The starting design is a 94-residue minibinder that lays two helices across the strands and neighbouring loops of its target, the molybdopterin synthase sulfur carrier subunit from Gammaproteobacteria.

Target sequence: MIKVLFFGRLGDIAGAEERKVSVPEQVRTVDDLRQLLGEDGEALAKALNEPQVMVAVNQDLVEWDHVFEDEDEVAFLPPVTGG

Starting binder sequence: MRERIRRQSEMLANMLRRAIRRYNDPAILIAYIMVSSFLLREYLGEAREYLGIHVDASRFRFRREEEFRGFTVAELKRAMRQIIEIFEDILREL

The predicted pose of the binder on its target:
């Protein structure tokens, strides 16, 4: 289980500010997690895949190829360009 | 709304505190400034509009990313501290 956080307007789009997520074994990077979460709906998929969306693991900004571990906290942060 | 702003402000302040201690790369520090200040502006607006809470943010000047490229590490960390202080002010009013 991991904790997924949605900051700012991403929470409105996701319908929740926080989720606990059980991830399949093949979901290893935060990019994999982004794609998995996008399967929930077209609006969330589009929002998470916007350029300049950032991701943090355990309160530290990481690259999209970062491999997360069980019990991690993964936060998605909205793009900073005015939108 | 109140609980989201409290929790997310607390997390962003913590992220900034950790980054100040860990990094001296200006590009990394600017990334933290840009995302945290963007969300700070949103939370200030939400606190004012929906909660009637007015927090003075004038100690920090909101800038575009390219304006920070000329800053030294010390200036970037000072900007990060200013953002932290405003989040702390929001948390005190909640």
């Amino acid at each position: 289980m991991i904790k997924v956080l949605f900051f700012g307007r991403l929470g409105d789009i996701a319908g929740a500010e926080e989720r606990k997520v059980s991830v399949p074994e093949q979901v290893r990077t935060v990019d994999d997690l982004r794609q998995l979460l996008g399967e929930d709906g077209e609006a969330l998929a589009k929002a998470l895949n916007e350029p300049q969306v950032m991701v943090a693991v355990n309160q530290d900004l990481v690259e999209w190829d970062h491999v997360f571990e069980d019990e991690d906290e993964v936060a998605f942060l909205p793009p900073v360009t005015g939108g | 709304m109140r609980e989201r702003i409290r929790r997310q402000s607390e997390m962003l302040a913590n992220m900034l505190r950790r980054a100040i201690r860990r990094y001296n790369d200006p590009a990394i520090l600017i990334a933290y400034i840009m995302v945290s200040s963007f969300l700070l502006r949103e939370y200030l607006g939400e606190a004012r509009e929906y909660l009637g809470i007015h927090v003075d943010a004038s100690r920090f000047r909101f800038r575009r990313e390219e304006e920070f490229r000329g800053f030294t590490v010390a200036e970037l960390k000072r900007a990060m501290r200013q953002i932290i202080e405003i989040f702390e002010d929001i948390l005190r009013e909640l």

All structures and effects on binding described here are computed, and none has been tested by experiment.

On the binder's first helix, Gln8, Met11 and Leu12 gather around target Phe7, Met15 lies against target Gln59 and Leu61, and Arg4 and Arg7 form salt bridges with target Glu17. Arg22 and Tyr23 in the following loop engage target Asp60, as does Tyr32 on the second helix. Through Tyr32, Met34, Val35, Phe38 and Leu39, that helix covers a hydrophobic surface made of target Leu61, Met54, Leu77, Pro78, Val80 and Phe7. Each trial alters the baseline, meaning the best design so far, and is compared with it. Swaps always refer to binder residues.

Trial 1 applies Q8N+Y23F+L39K+Y43M. Gln8 hydrogen-bonds to the backbone of target Phe6, Tyr23 bonds to target Asp60, Leu39 rests on target Phe7 and Pro78, and Tyr43 grazes target Phe7 and Gly8. Predicted affinity decreases sharply. The binder can no longer be placed reliably on the target, so its new contacts are unknown. A charge in a hydrophobic site and lost hydrogen bonds are plausible causes, but no single swap can be blamed.

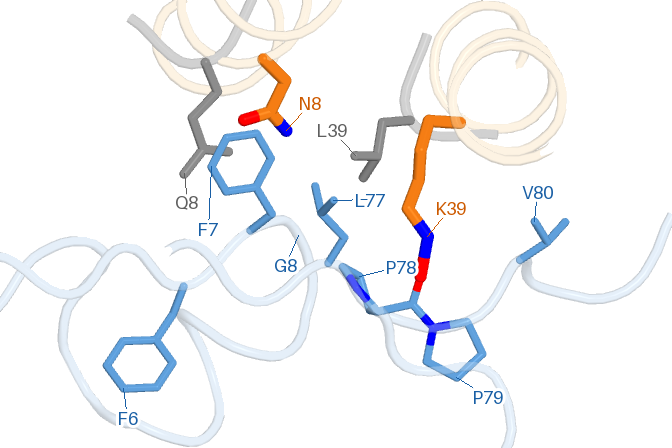
L39K and Q8N near target Phe6, Phe7 and Pro78, with old side chains in gray, new ones in orange and target residues in blue. Only one of the repeated predictions is pictured each time, with dashes for its possible hydrogen bonds; the description keeps to bonds found in a majority of the models.

Trial 2 makes Y43H, replacing the tyrosine that skims target Phe7 and Gly8. The swap is expected to hurt. His43 keeps no consistent contact with the target, which suggests that even light cover from the larger ring has some value.

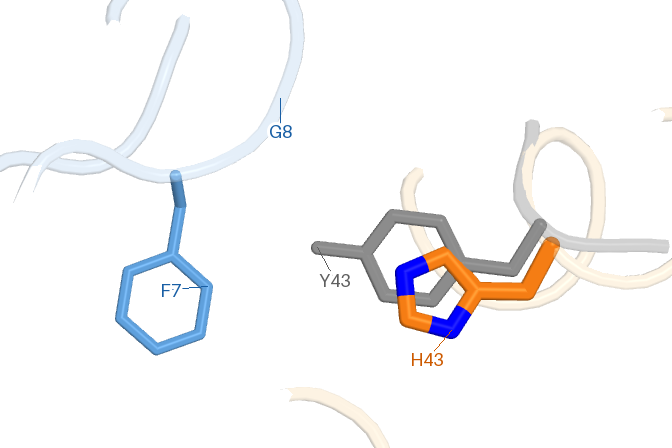
Y43H beside target Phe7 and Gly8.

In trial 3, L39E replaces the leucine lying against target Phe7 and Pro78. Predicted affinity decreases by a wide margin. Glu39 still reaches both residues, so the likely problem is chemical: a carboxylate pressed against nonpolar rings gives up water without gaining a charged partner.

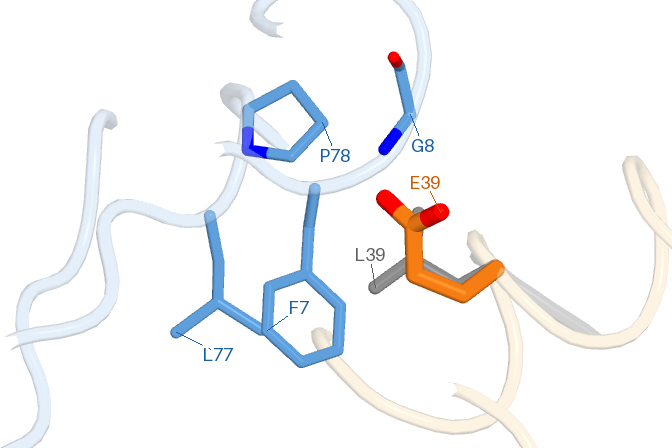
L39E with target Phe7, Gly8, Leu77 and Pro78.

Trial 4 introduces M11F, where the methionine touches target Leu5 and Phe7. Predicted affinity increases, and this design becomes the baseline. Phe11 retains both contacts and also reaches target Gln59, Glu73 and Ala75. A broad, rigid ring probably fills this part of the strand surface more completely than a slender, flexible methionine.

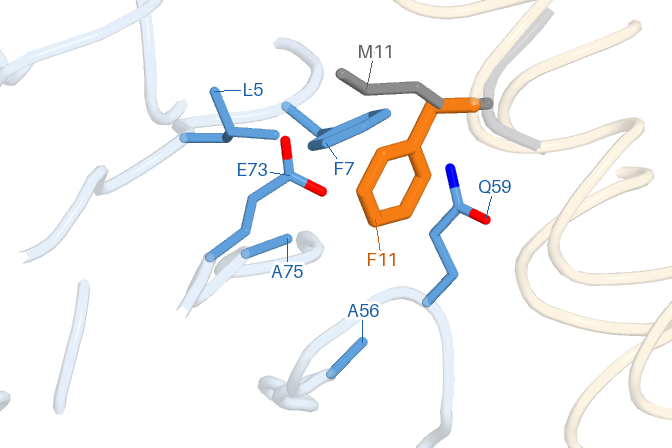
M11F among target Leu5, Phe7, Gln59, Glu73 and Ala75.

Trial 5 tests A47L, at a second-helix alanine that does not engage the target. Predicted affinity is essentially unchanged, and the swap is not kept. Leu47 also stays clear of the target, so its extra hydrophobic surface apparently adds nothing to the interface.

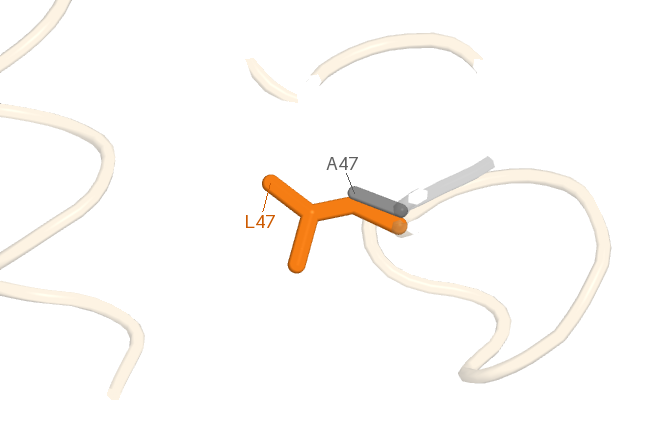
A47L, with no target residue close enough to be drawn.

Trial 6 combines Y23P+A31P+A47L+F68Y. Tyr23 hydrogen-bonds to target Asp60 and Ala31 brushes target Met54 and Leu61, while Ala47 and the third helix's Phe68 lie outside the interface. The combination is expected to help, and all four swaps join M11F in the baseline.

Pro31 keeps the alanine's light contacts, and Pro23, Leu47 and Tyr68 have no lasting partners on the target. Target Asp60 loses its hydrogen bonds from binder positions 23 and 32, but gains a salt bridge with binder Arg18, which also settles against target Gln59. The prolines may stiffen the loop and the early part of the second helix in a shape that favors this arrangement. A47L was neutral alone, but the gain cannot be assigned to any one swap.

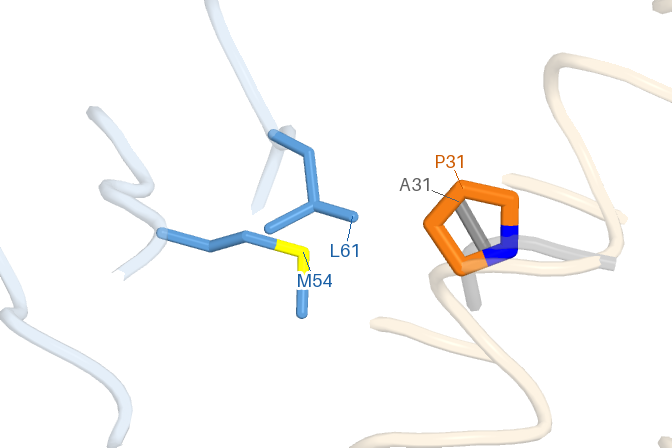
A31P next to target Met54 and Leu61.

Trial 7 makes L39Y, at the leucine that spans target Phe7 and Pro78. This is expected to hurt considerably. Tyr39 meets target Phe7 and Gly8 but leaves Pro78. Elsewhere, binder Gln8 loses its bond to the target backbone, and binder Met34 parts from target Val80. Such scattered losses suggest that the ring is too bulky for the site and shifts both helices.

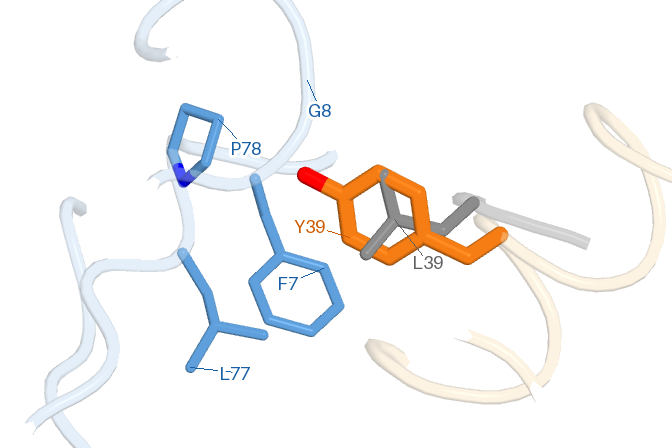
L39Y with target Phe7, Gly8, Leu77 and Pro78.

In trial 8, F38H changes a ring that covers target Pro78 and Val80. Predicted affinity stays about level, and the baseline keeps Phe38. His38 holds only the contact with target Val80, so this position's contact with Pro78 seems dispensable.

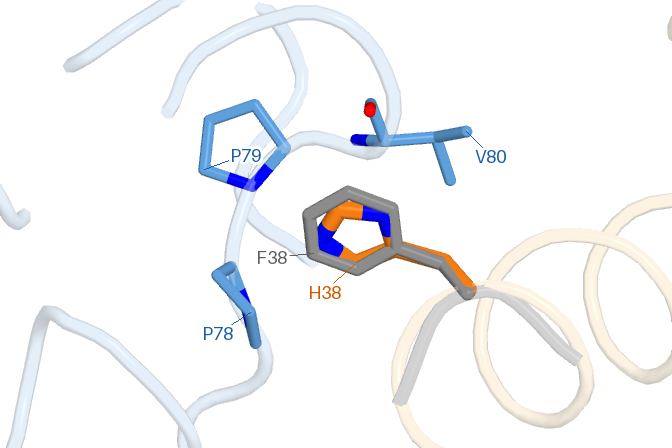
F38H beside target Pro78, Pro79 and Val80.

Trial 9 applies F11K to the ring that contacts target Leu5, Phe7, Gln59, Glu73 and Ala75. Predicted affinity decreases. Lys11 lies along target Leu5 and Phe7 and forms a salt bridge with Glu73, but no longer reaches Gln59 or Ala75. Binder Arg4 also loses its salt bridge with target Glu17. The new charge pair probably cannot repay these losses and the cost of partly burying a lysine.

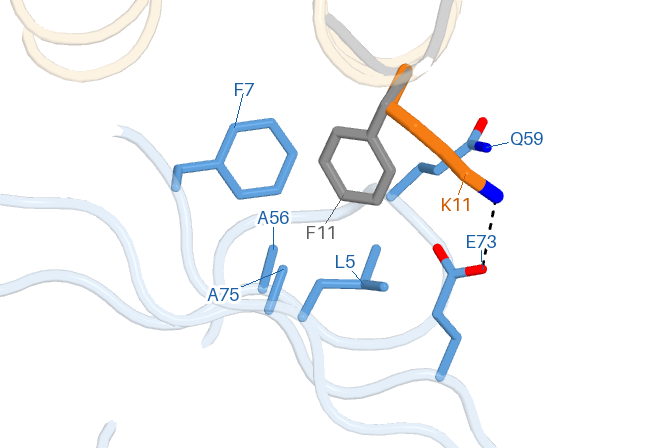
F11K among target Leu5, Phe7, Gln59, Glu73 and Ala75.

Trial 10 brings together R4S+Q8Y+R18I+V35L. Arg4 and Arg18 pair with target Glu17 and Asp60 respectively, Gln8 bonds to the backbone of target Phe6, and Val35 in this baseline sits against target Met54, Leu77 and Val80. A large decrease in predicted affinity follows.

Ser4 hydrogen-bonds to target Glu17, Tyr8 bonds to the target backbone at Phe6 and Glu17, Ile18 only grazes target Gln59, and Leu35 keeps the valine's partners. Binder Tyr32 regains its bond to target Asp60, while binder Phe11 and Leu39 lose target Glu73 and Phe7 respectively. The added hydrogen bonds may be poor compensation for the lost salt bridges and disturbed packing, although the swaps' effects cannot be separated.

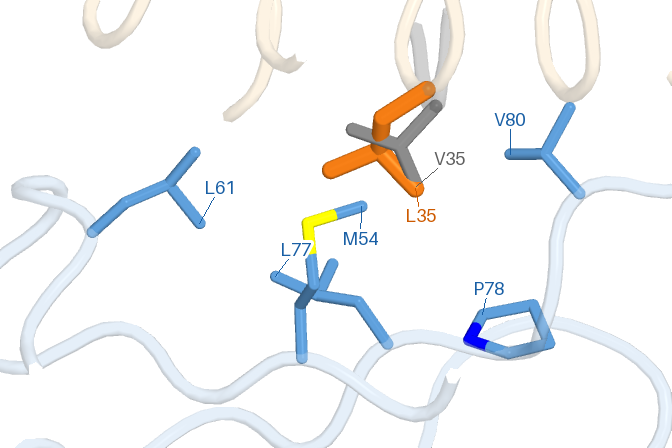
V35L with target Met54, Leu61, Leu77, Pro78 and Val80.

Trial 11 consists of Q8N+L12A+R18L+F38W. Gln8 bonds to target Phe6 and, with Leu12, flanks target Phe7; Arg18 engages target Gln59 and Asp60; and Phe38 covers target Pro78 and Val80. The set is expected to hurt greatly.

Asn8 still touches target Phe7 but lacks the backbone bond, Ala12 falls out of contact, and Leu18 merely brushes target Asn58 and Gln59. Trp38 keeps the old ring's partners. Binder Tyr32 again recovers its bond to target Asp60, while binder Phe11 loses target Glu73 and binder Leu39 loses target Pro78. Shortening several first-helix side chains plausibly loosens that side of the interface, though crowding by the tryptophan could also contribute.

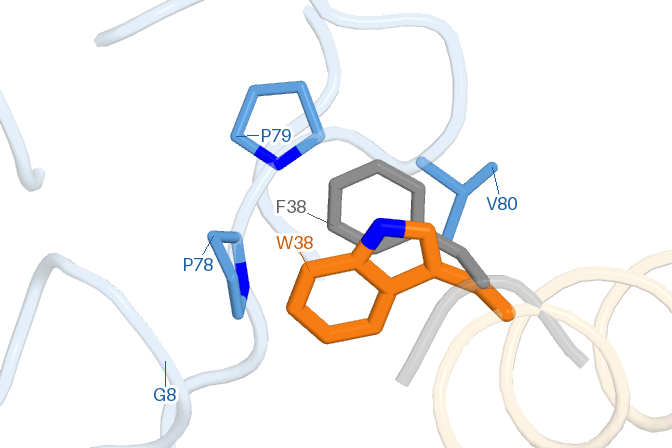
F38W near target Gly8, Pro78, Pro79 and Val80.

Trial 12 applies R7D+F11Y+F38Y+L39Y. Arg7 by now has no regular partner on the target, Phe11 occupies the patch around target Leu5 and Ala75, and Phe38 and Leu39 share target Pro78. Predicted affinity decreases steeply. Asp7 remains unengaged, Tyr11 misses target Glu73, and neither Tyr38 nor Tyr39 holds target Pro78. Binder Gln8 and Met34 suffer the same losses as in trial 7, so L39Y, which was very costly alone, could be enough to explain the result.

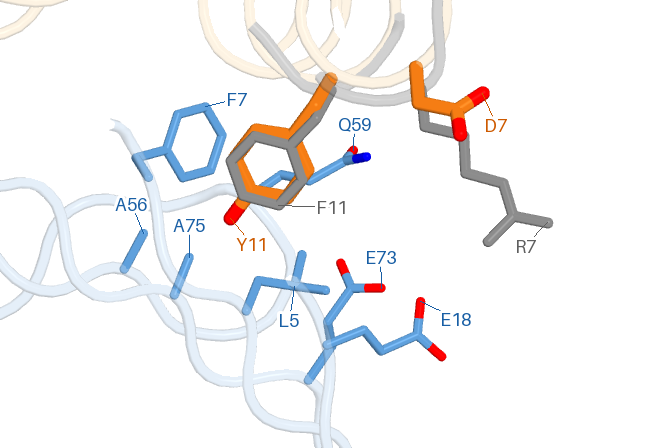
F11Y and R7D with target Leu5, Phe7, Glu18, Gln59, Glu73 and Ala75.

In trial 13, L39V shortens the side chain resting on target Phe7 and Pro78. The swap is expected to hurt. Val39 retains target Pro78 but no longer reaches Phe7. The penalty is smaller than for glutamate or tyrosine, consistent with a site that prefers an aliphatic side chain and is best spanned by leucine.

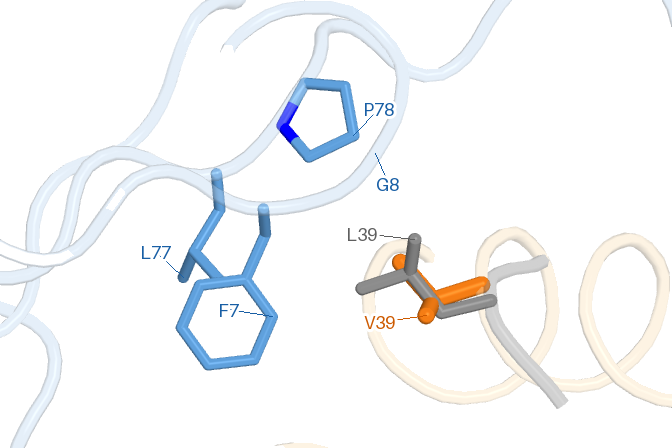
L39V with target Phe7, Gly8, Leu77 and Pro78.

Trial 14 tests M34L, where the methionine leans on target Val80. No appreciable change in affinity is predicted, and Met34 stays. Leu34 makes only glancing contact with that valine, which may matter little because binder Val35 and Phe38 also cover it.

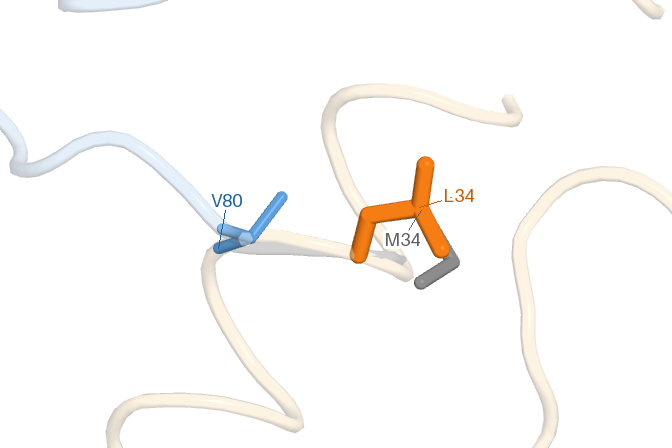
M34L beside target Val80.

Trial 15 makes F11Y alone, at the ring lying among target Leu5, Phe7, Gln59, Glu73 and Ala75. Predicted affinity is about the same, so Phe11 remains. Tyr11 preserves all those contacts except the one with target Glu73. The aromatic ring appears to be what counts, and this swap is unlikely to have driven the decrease in trial 12.

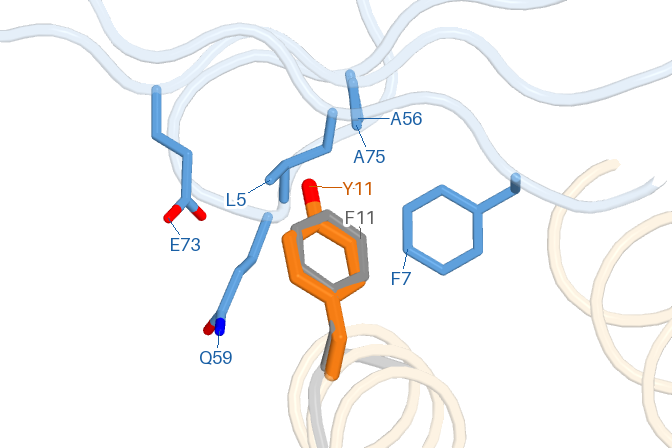
F11Y among target Leu5, Phe7, Gln59, Glu73 and Ala75.

Trial 16 introduces E42I, at a second-helix glutamate that just reaches target Gly8. It is expected neither to help nor to hurt, and is not adopted. Ile42 forms no persistent contact, suggesting that there is little nonpolar target surface within its reach.

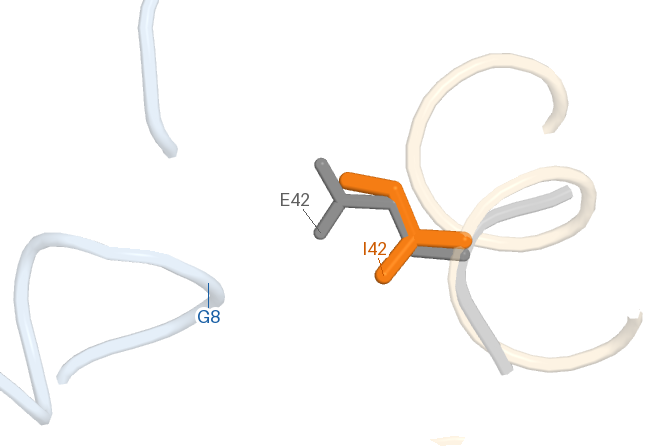
E42I near target Gly8.

In trial 17, E42D shortens the same glutamate beside target Gly8 while keeping its charge. Predicted affinity is again much the same, and the baseline stands. Aspartate, like isoleucine, fails to engage the target, so position 42 is probably peripheral.

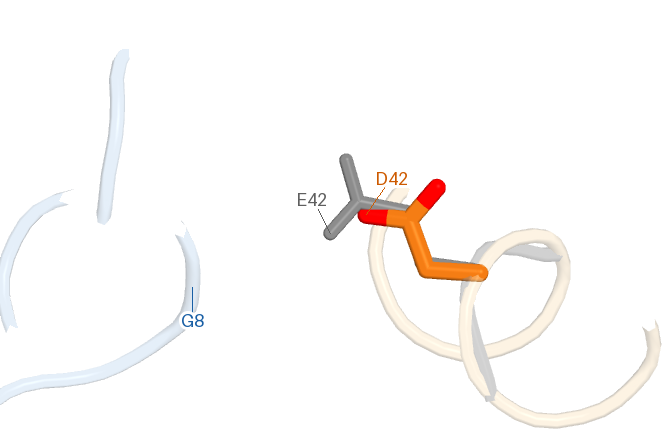
E42D near target Gly8.

The best design overall is that of trial 6, which carries M11F+Y23P+A31P+A47L+F68Y. Its predicted affinity is far higher than that of the starting design, and its interface is modelled with confidence.

Final binder sequence: MRERIRRQSEFLANMLRRAIRRPNDPAILIPYIMVSSFLLREYLGELREYLGIHVDASRFRFRREEEYRGFTVAELKRAMRQIIEIFEDILREL

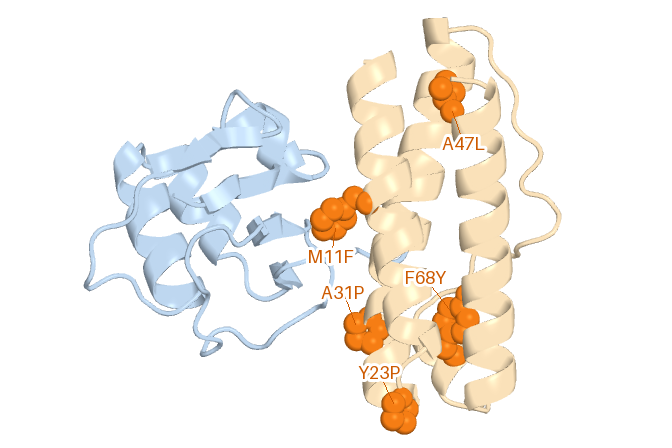
The final complex, with the target in pale blue, the binder in pale orange and side chains that differ from the start as orange spheres.

Against this target, the predictions favor a closely fitted hydrophobic centre around target Phe7. Binder position 11 does best with an aromatic ring, phenylalanine or tyrosine, that extends from target Leu5 and Phe7 to Gln59 and Ala75. Binder position 39 favors leucine, which bridges target Phe7 and Pro78 without adding charge. Binder Leu12, Met15, Tyr32 and Val35 complete the modelled nonpolar surface, although none was varied alone.

Around that centre, the favored design keeps binder Gln8 bonded to the backbone of target Phe6, binder Arg4 paired with target Glu17, and binder Arg18 and Arg22 paired with target Asp60. Support for these residues, as for the prolines at binder positions 23 and 31, comes only from modelled contacts and combined swaps. Binder positions 34, 38, 42 and 47 tolerate the single swaps tried without gaining from them. The predictions argue against lysine at position 11, against a charged, aromatic or shorter side chain at position 39, and against combinations that strip the first helix of its salt bridges to the target.